User: The target is a bacterial glutaredoxin domain-containing protein.

Target sequence: MQIMELYFYEDCEYSQIVIHTISKLKILDKITFKDIRLNPDYAKELEDLTGNITVPCLLKEEGFIKEAKEIRKYLVSNFL

Starting nanobody, numbered sequentially: EVQLVESGGGLVQPGRSLTLSCAASGFTFSVLGAGWYRQAPGKQRELVAAIGTRGTEYADSVKGRFTISRDNAKNSIYLQMNSLRPEDTALYYCALVVDFRRAYDVEDIAYWGQGTQVTVSS

Backbone model:
Amino acid sequence: MQIMELYFYEDCEYSQIVIHTISKLKILDKITFKDIRLNPDYAKELEDLTGNITVPCLLKEEGFIKEAKEIRKYLVSNFL
Amino acid sequence: EVQLVESGGGLVQPGRSLTLSCAASGFTFSVLGAGWYRQAPGKQRELVAAIGTRGTEYADSVKGRFTISRDNAKNSIYLQMNSLRPEDTALYYCALVVDFRRAYDVEDIAYWGQGTQVTVSS
């Protein structure tokens, strides 16, 4: 079972598109949620790993995906 | 597997208090919201209270009487129900509220508990 990390903040509409998809796919237990506005250490992690603090960002073993539409496409393709 | 298990329902007299609990399992996040919903016979399921990272939201009919709280270490939420009225009689559901701003949109909720009955009657 692969655990993925989603960098987000609650009021981000693009992040909410991804979170809604995760909820509907019933894969909440496969995601570690990292709110970058509640914990600045997560923003620093994201910047160190990806070069910016743009969210949403899905981090998985093979790398990261930014852009809500691409994250959704990946999740649907792999968990639907 | 994400599961939500409610407890604490029962039959109580008007004016009394009751505490509902909901324990969650199968997920490791602490930053998403949760809420309590209720469905009276013949009625639509409605928001009672929600708790998110920025605060709480209450239905007007329960403000000042009900309090939602969360214990992240126990992965649980609670509903303290004071000054209960016959109109509070309903099946009470725990739910994950992944978008706190959409807590009133019952159709957006994907994770529900089984419900616990609260009956307020003499």

Expert: All structures and shifts in binding here are predictions, not measurements.

User: Round one changes the nanobody with Val98Thr and Ala110Asp, both in CDR3. What happens?

Expert: Val98 rests against target Ile19 and Ser23; Ala110 touches target Lys24 and makes a backbone hydrogen bond to Lys26. With both changes, predicted affinity is higher, and this becomes the baseline. Thr98 keeps only Ile19. Asp110 retains alanine's contacts, hydrogen-bonds to Ser23 and forms a salt bridge with Lys24. That charge pairing plausibly helps, though neither change is tested alone.

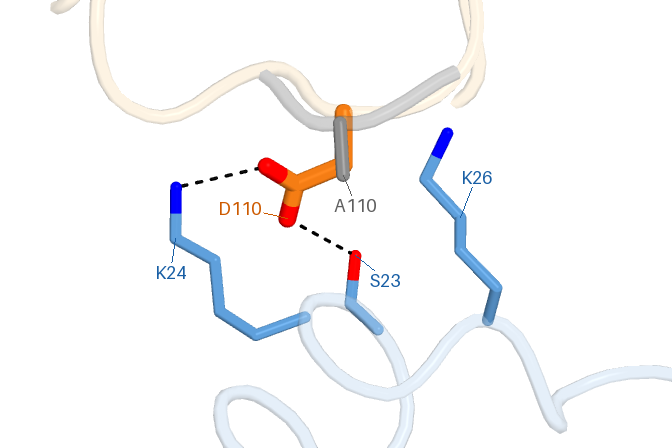
Ala110Asp with target Ser23, Lys24 and Lys26, showing the old side chain gray, the new orange and the target's blue. These views use one predicted model apiece and draw its polar contacts as dashes; the text counts only contacts that most of the models share.

User: What about Leu32Phe in CDR1 with Thr98Leu?

Expert: Leu32 touches target Phe33, and Thr98 target Ile19. Computed binding goes up, so both changes join the baseline. Phe32 spans target Phe8, Ile19 and Phe33, while Leu98 meets target Ile19 and Leu28 and makes a backbone hydrogen bond to Gln16. Together they probably cover this hydrophobic patch more fully.

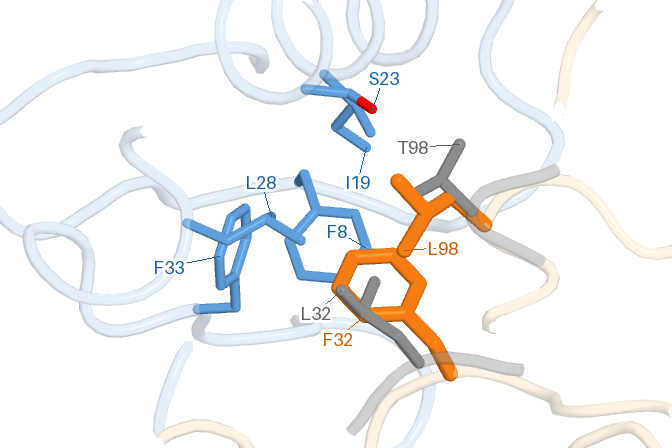
Thr98Leu and Leu32Phe among target Phe8, Ile19, Leu28 and Phe33.

User: How do Leu98Tyr and Tyr111Trp fare?

Expert: Leu98 lies against target Ile19 and Leu28, and Tyr111 against target Ser23, Lys26 and Leu28. The modelled interaction gets weaker, so the baseline stays. Both new rings hydrogen-bond to Ser23, but position 98 leaves Leu28, and binder Asp110 loses its backbone bond to Lys26. The extra bulk may disturb the fit along this helix.

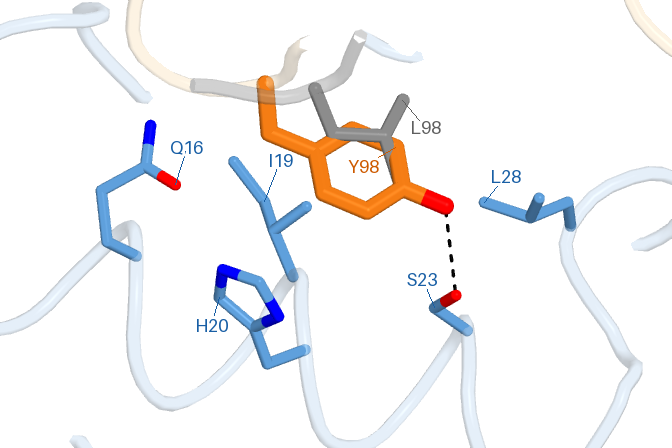
Leu98Tyr beside target Gln16, Ile19, His20, Ser23 and Leu28.

User: And Val31Ile with Phe32Leu?

Expert: Val31 touches target Phe8, which Phe32 contacts along with Ile19 and Phe33. The pair is computed to be unfavorable and is dropped. Ile31 shifts to Phe33, and Leu32 keeps both target rings but misses Ile19, suggesting that leucine is too small to span the patch.

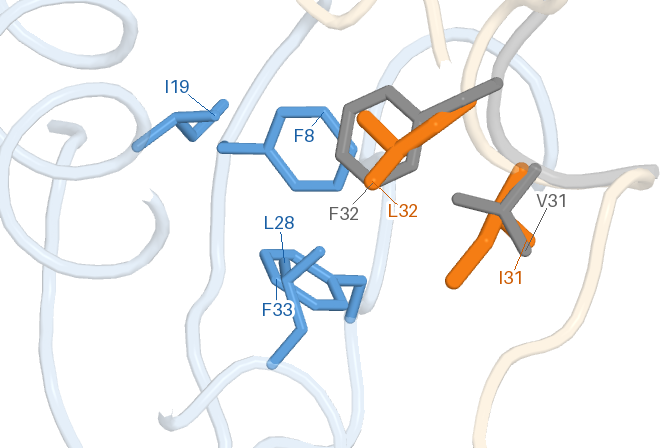
Phe32Leu and Val31Ile near target Phe8, Ile19 and Phe33.

User: Round five pairs Phe32Tyr with Arg101Ser. What follows?

Expert: Phe32 occupies the hydrophobic patch, and Arg101 in CDR3 leans on target Asp11. Predicted affinity is much lower, and neither is kept. Tyr32 touches target Leu28 and Phe33, giving up Phe8 and Ile19, while Ser101 has no stable contact. A hydroxyl may suit the patch poorly, and losing a positive charge beside the target's acidic loop could also cost.

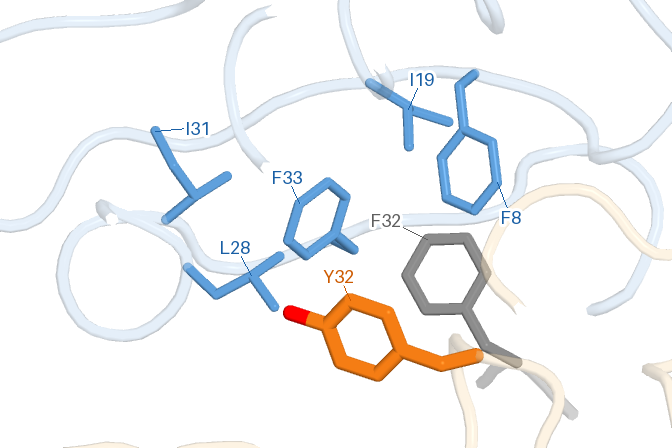
Phe32Tyr with target Phe8, Ile19, Leu28 and Phe33.

User: What do Leu98Val and Asp99Leu do?

Expert: Leu98 contacts target Gln16, Ile19 and Leu28; Asp99 touches Gln16 and sits near the like-charged target Glu10. Computed binding goes down sharply, leaving the baseline in place. Val98 keeps the hydrophobic contacts but loses the backbone bond to Gln16, and Leu99 meets target Gln16 and His20. Binder Val31 and Phe32 both leave target Phe8, so the disturbance seems to spread to CDR1.

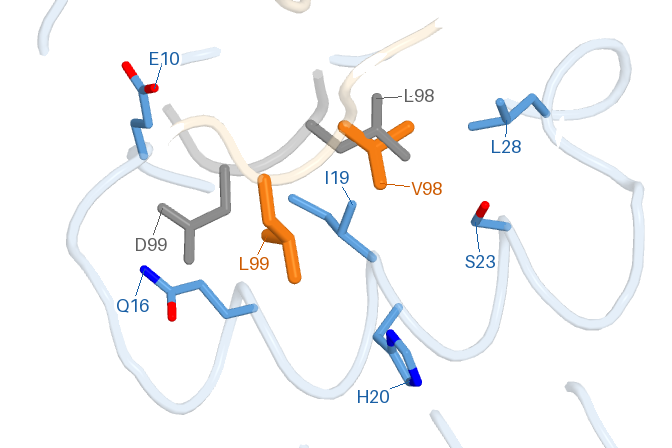
Leu98Val and Asp99Leu beside target Glu10, Gln16, Ile19, His20 and Leu28.

User: What about Gly26Asn and Arg101Tyr?

Expert: Gly26 in CDR1 only grazes target Asp29, and Arg101 contacts target Asp11. Predicted affinity is lower, so both are set aside. The new residues keep those same contacts, but binder Phe100 loses its backbone hydrogen bond to target Glu10. That loss, or arginine's missing charge, may be responsible.

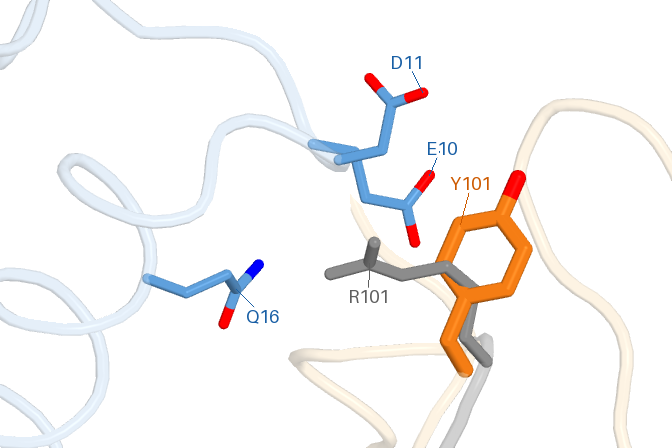
Arg101Tyr near target Glu10, Asp11 and Gln16.

User: How does Phe32Val with Asp110Trp turn out?

Expert: Phe32 covers the hydrophobic patch, while Asp110 engages target Ser23, Lys24 and Lys26. The modelled interaction gets far weaker, and the baseline stands. No reliable binding arrangement emerges, so new contacts cannot be read. Shrinking a central side chain while removing a salt bridge is a plausible cause.

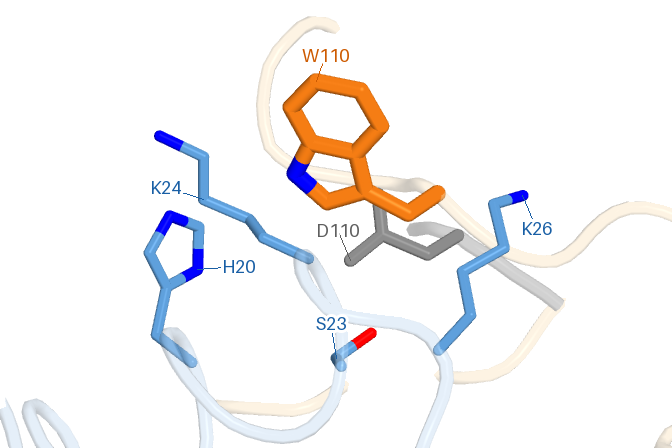
Asp110Trp with target His20, Ser23, Lys24 and Lys26.

User: Round nine brings Phe100Lys and Arg101Tyr. What is predicted?

Expert: Phe100 makes a backbone bond to target Glu10, and Arg101 rests on neighboring Asp11. The combination is computed to be strongly unfavorable and is discarded. Its placement is too uncertain for contacts to explain why. Arg101Tyr costs less alongside Gly26Asn, hinting that Phe100Lys adds harm.

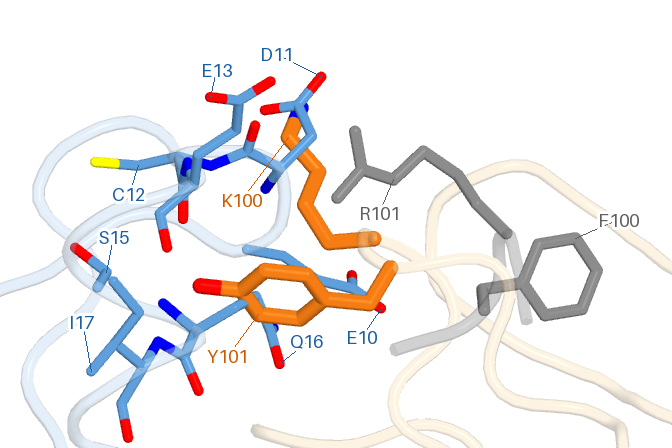
Arg101Tyr and Phe100Lys, overlaid on the baseline's pose, near target Glu10, Asp11, Glu13 and Gln16.

User: And Ser30Gly with Phe32Leu?

Expert: Ser30 in CDR1 just brushes target Leu38; Phe32 reaches target Phe8, Ile19 and Phe33. Computed binding goes down, and neither carries forward. Gly30 stays peripheral, and Leu32 misses Ile19 as in round four. The repetition suggests that phenylalanine's reach matters, although glycine could also loosen the loop.

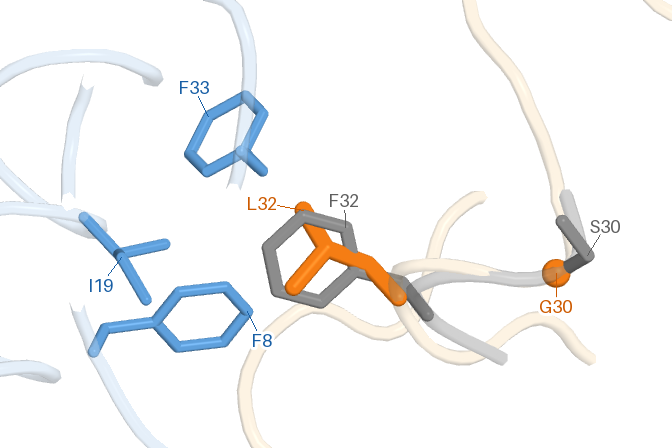
Phe32Leu and Ser30Gly with target Phe8, Ile19 and Phe33.

User: What comes of Val31Thr and Leu98Ala?

Expert: Val31 sits on target Phe8, and Leu98 on target Ile19 and Leu28. Predicted affinity is far lower, so the baseline holds. Thr31 moves to target Phe33. Ala98 keeps the backbone bond to target Gln16 but loses both hydrophobic contacts, probably leaving a gap that a methyl group cannot fill.

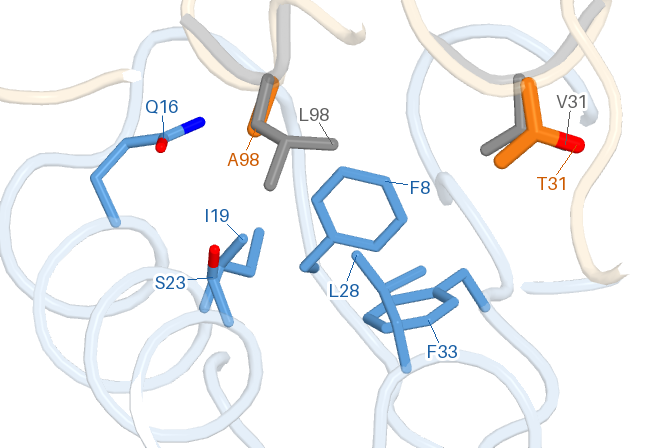
Leu98Ala and Val31Thr among target Phe8, Gln16, Ile19, Leu28 and Phe33.

User: How about Phe27Leu with Arg101Asn?

Expert: Phe27 in CDR1 lies against target Leu28 and Phe33, and Arg101 against target Asp11. The modelled interaction gets much weaker, and the pair is dropped. The nanobody cannot be placed with confidence, so blaming the lost ring or the lost charge is conjecture.

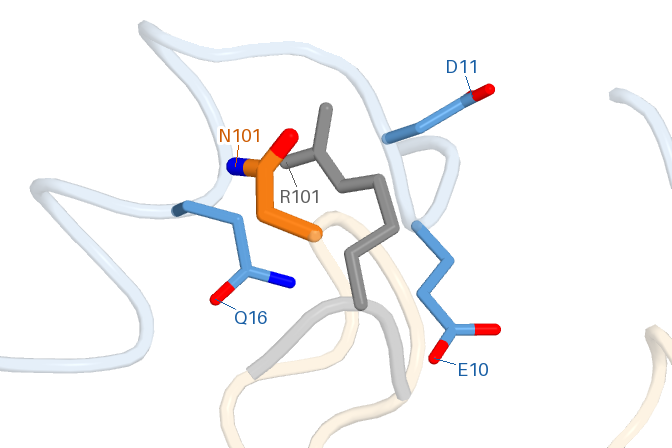
Arg101Asn, superimposed on the baseline's pose, beside target Glu10, Asp11 and Gln16.

User: Round thirteen combines Arg101Val and Tyr111Asp. What happens?

Expert: Arg101 meets target Asp11, while Tyr111 covers target Ser23, Lys26 and Leu28. Computed binding goes down steeply, and neither is retained. Val101 finds no lasting partner, Asp111 only skims Ser23 and Leu28, and binder Asp110 loses its backbone bond to Lys26. A short carboxylate likely cannot replace the ring's broad packing surface.

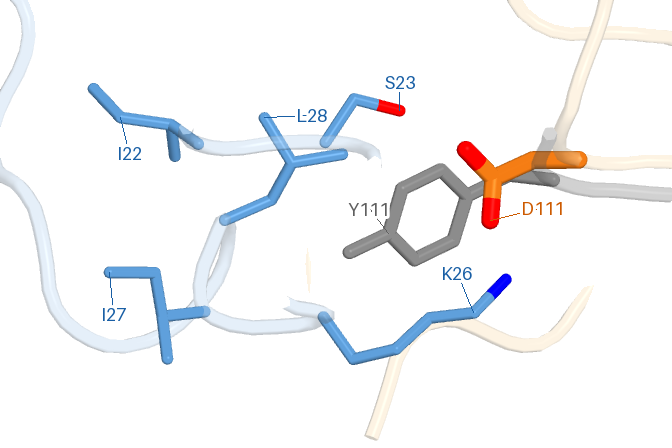
Tyr111Asp near target Ser23, Lys26 and Leu28.

User: What about Val31Ile with Phe32His?

Expert: Both original residues touch target Phe8, and Phe32 also meets target Ile19 and Phe33. These changes are computed to be very unfavorable, so the baseline remains. Ile31 hardly reaches Phe33, which is His32's only partner. Round four also carries Ile31 and loses less, suggesting that polar histidine suits this patch less well than leucine.

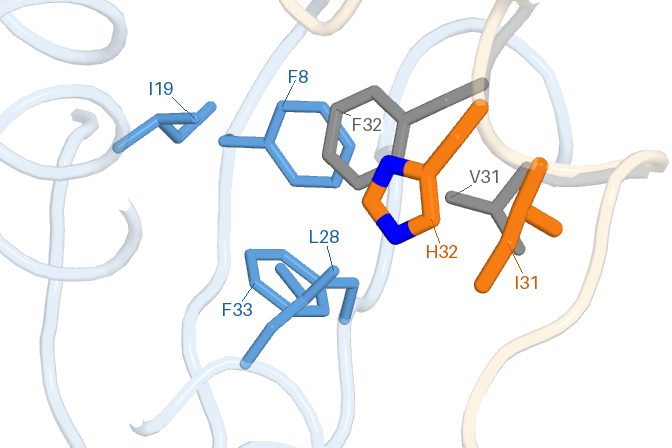
Phe32His and Val31Ile beside target Phe8, Ile19 and Phe33.

User: And Leu96Val with Asp99Leu?

Expert: Leu96 in CDR3 grazes target Leu28; Asp99 touches target Gln16 near Glu10. Predicted affinity is much lower, and both are discarded. Val96 has no consistent contact, Leu99 merely brushes Glu10, and binder Phe32 leaves target Phe8. Both rounds with Asp99Leu fare badly, so aspartate may support the loop's shape despite the nearby like charge, though it is never changed alone.

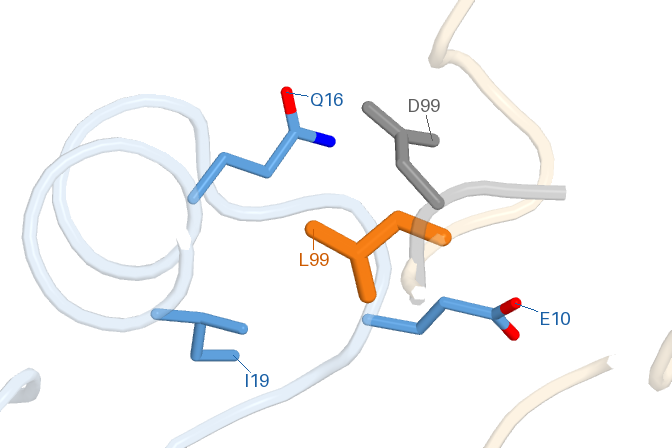
Asp99Leu with target Glu10, Gln16 and Ile19.

User: What do Phe32Ser and Asp110Ala give?

Expert: Phe32 fills the hydrophobic patch, and Asp110 bonds to target Ser23, Lys24 and Lys26. The modelled interaction gets far weaker, so neither is adopted. Ser32 makes no stable contact. Ala110 keeps the backbone bond to Lys26 but loses the salt bridge and the Ser23 hydrogen bond. Losses at both sites probably contribute.

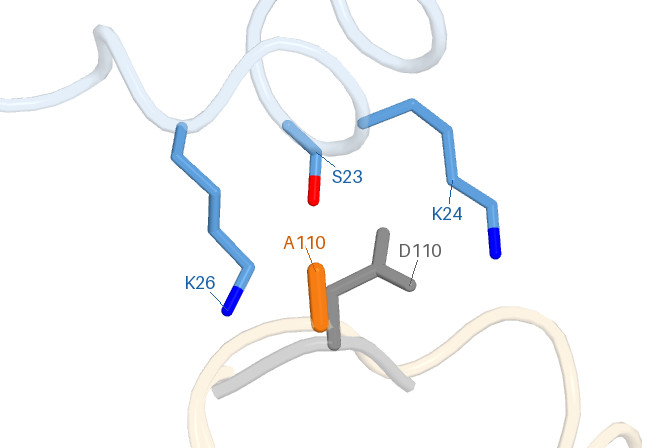
Asp110Ala beside target Ser23, Lys24 and Lys26.

User: Which design comes out best, and what does this target want?

Expert: The best is the baseline from round two, carrying Leu32Phe, Val98Leu and Ala110Asp relative to the start. Its predicted affinity is much higher, with moderate confidence in the modelled interface.

Final sequence: EVQLVESGGGLVQPGRSLTLSCAASGFTFSVFGAGWYRQAPGKQRELVAAIGTRGTEYADSVKGRFTISRDNAKNSIYLQMNSLRPEDTALYYCALVLDFRRAYDVEDIDYWGQGTQVTVSS

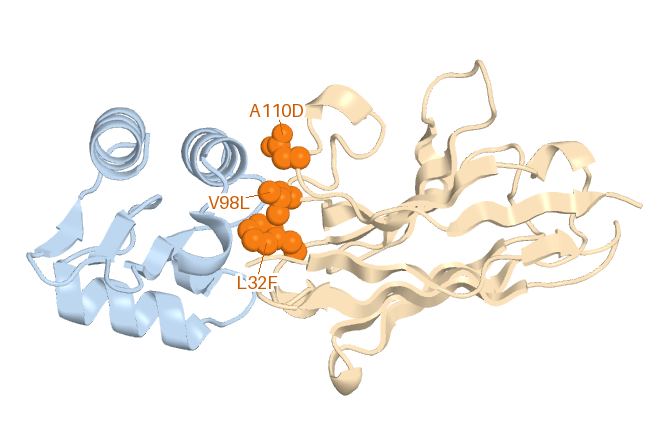
The final complex, with the target pale blue, the binder pale orange and side chains differing from the start as orange spheres.

The predictions favor hydrophobic coverage of target Phe8, Ile19, Leu28 and Phe33, using phenylalanine at binder position 32 and leucine at 98, supported by Phe27, Val31 and Tyr111. At the edges, they favor binder Asp110 facing target Ser23 and Lys24, and keeping binder Asp99, Phe100 and Arg101 beside the acidic loop.

Because the changes come in pairs, individual preferences remain inferences. The predictions argue against smaller or more polar residues at 32, shorter side chains or tyrosine at 98, leucine at 99, aspartate at 111, and removing the charge at 101 or 110.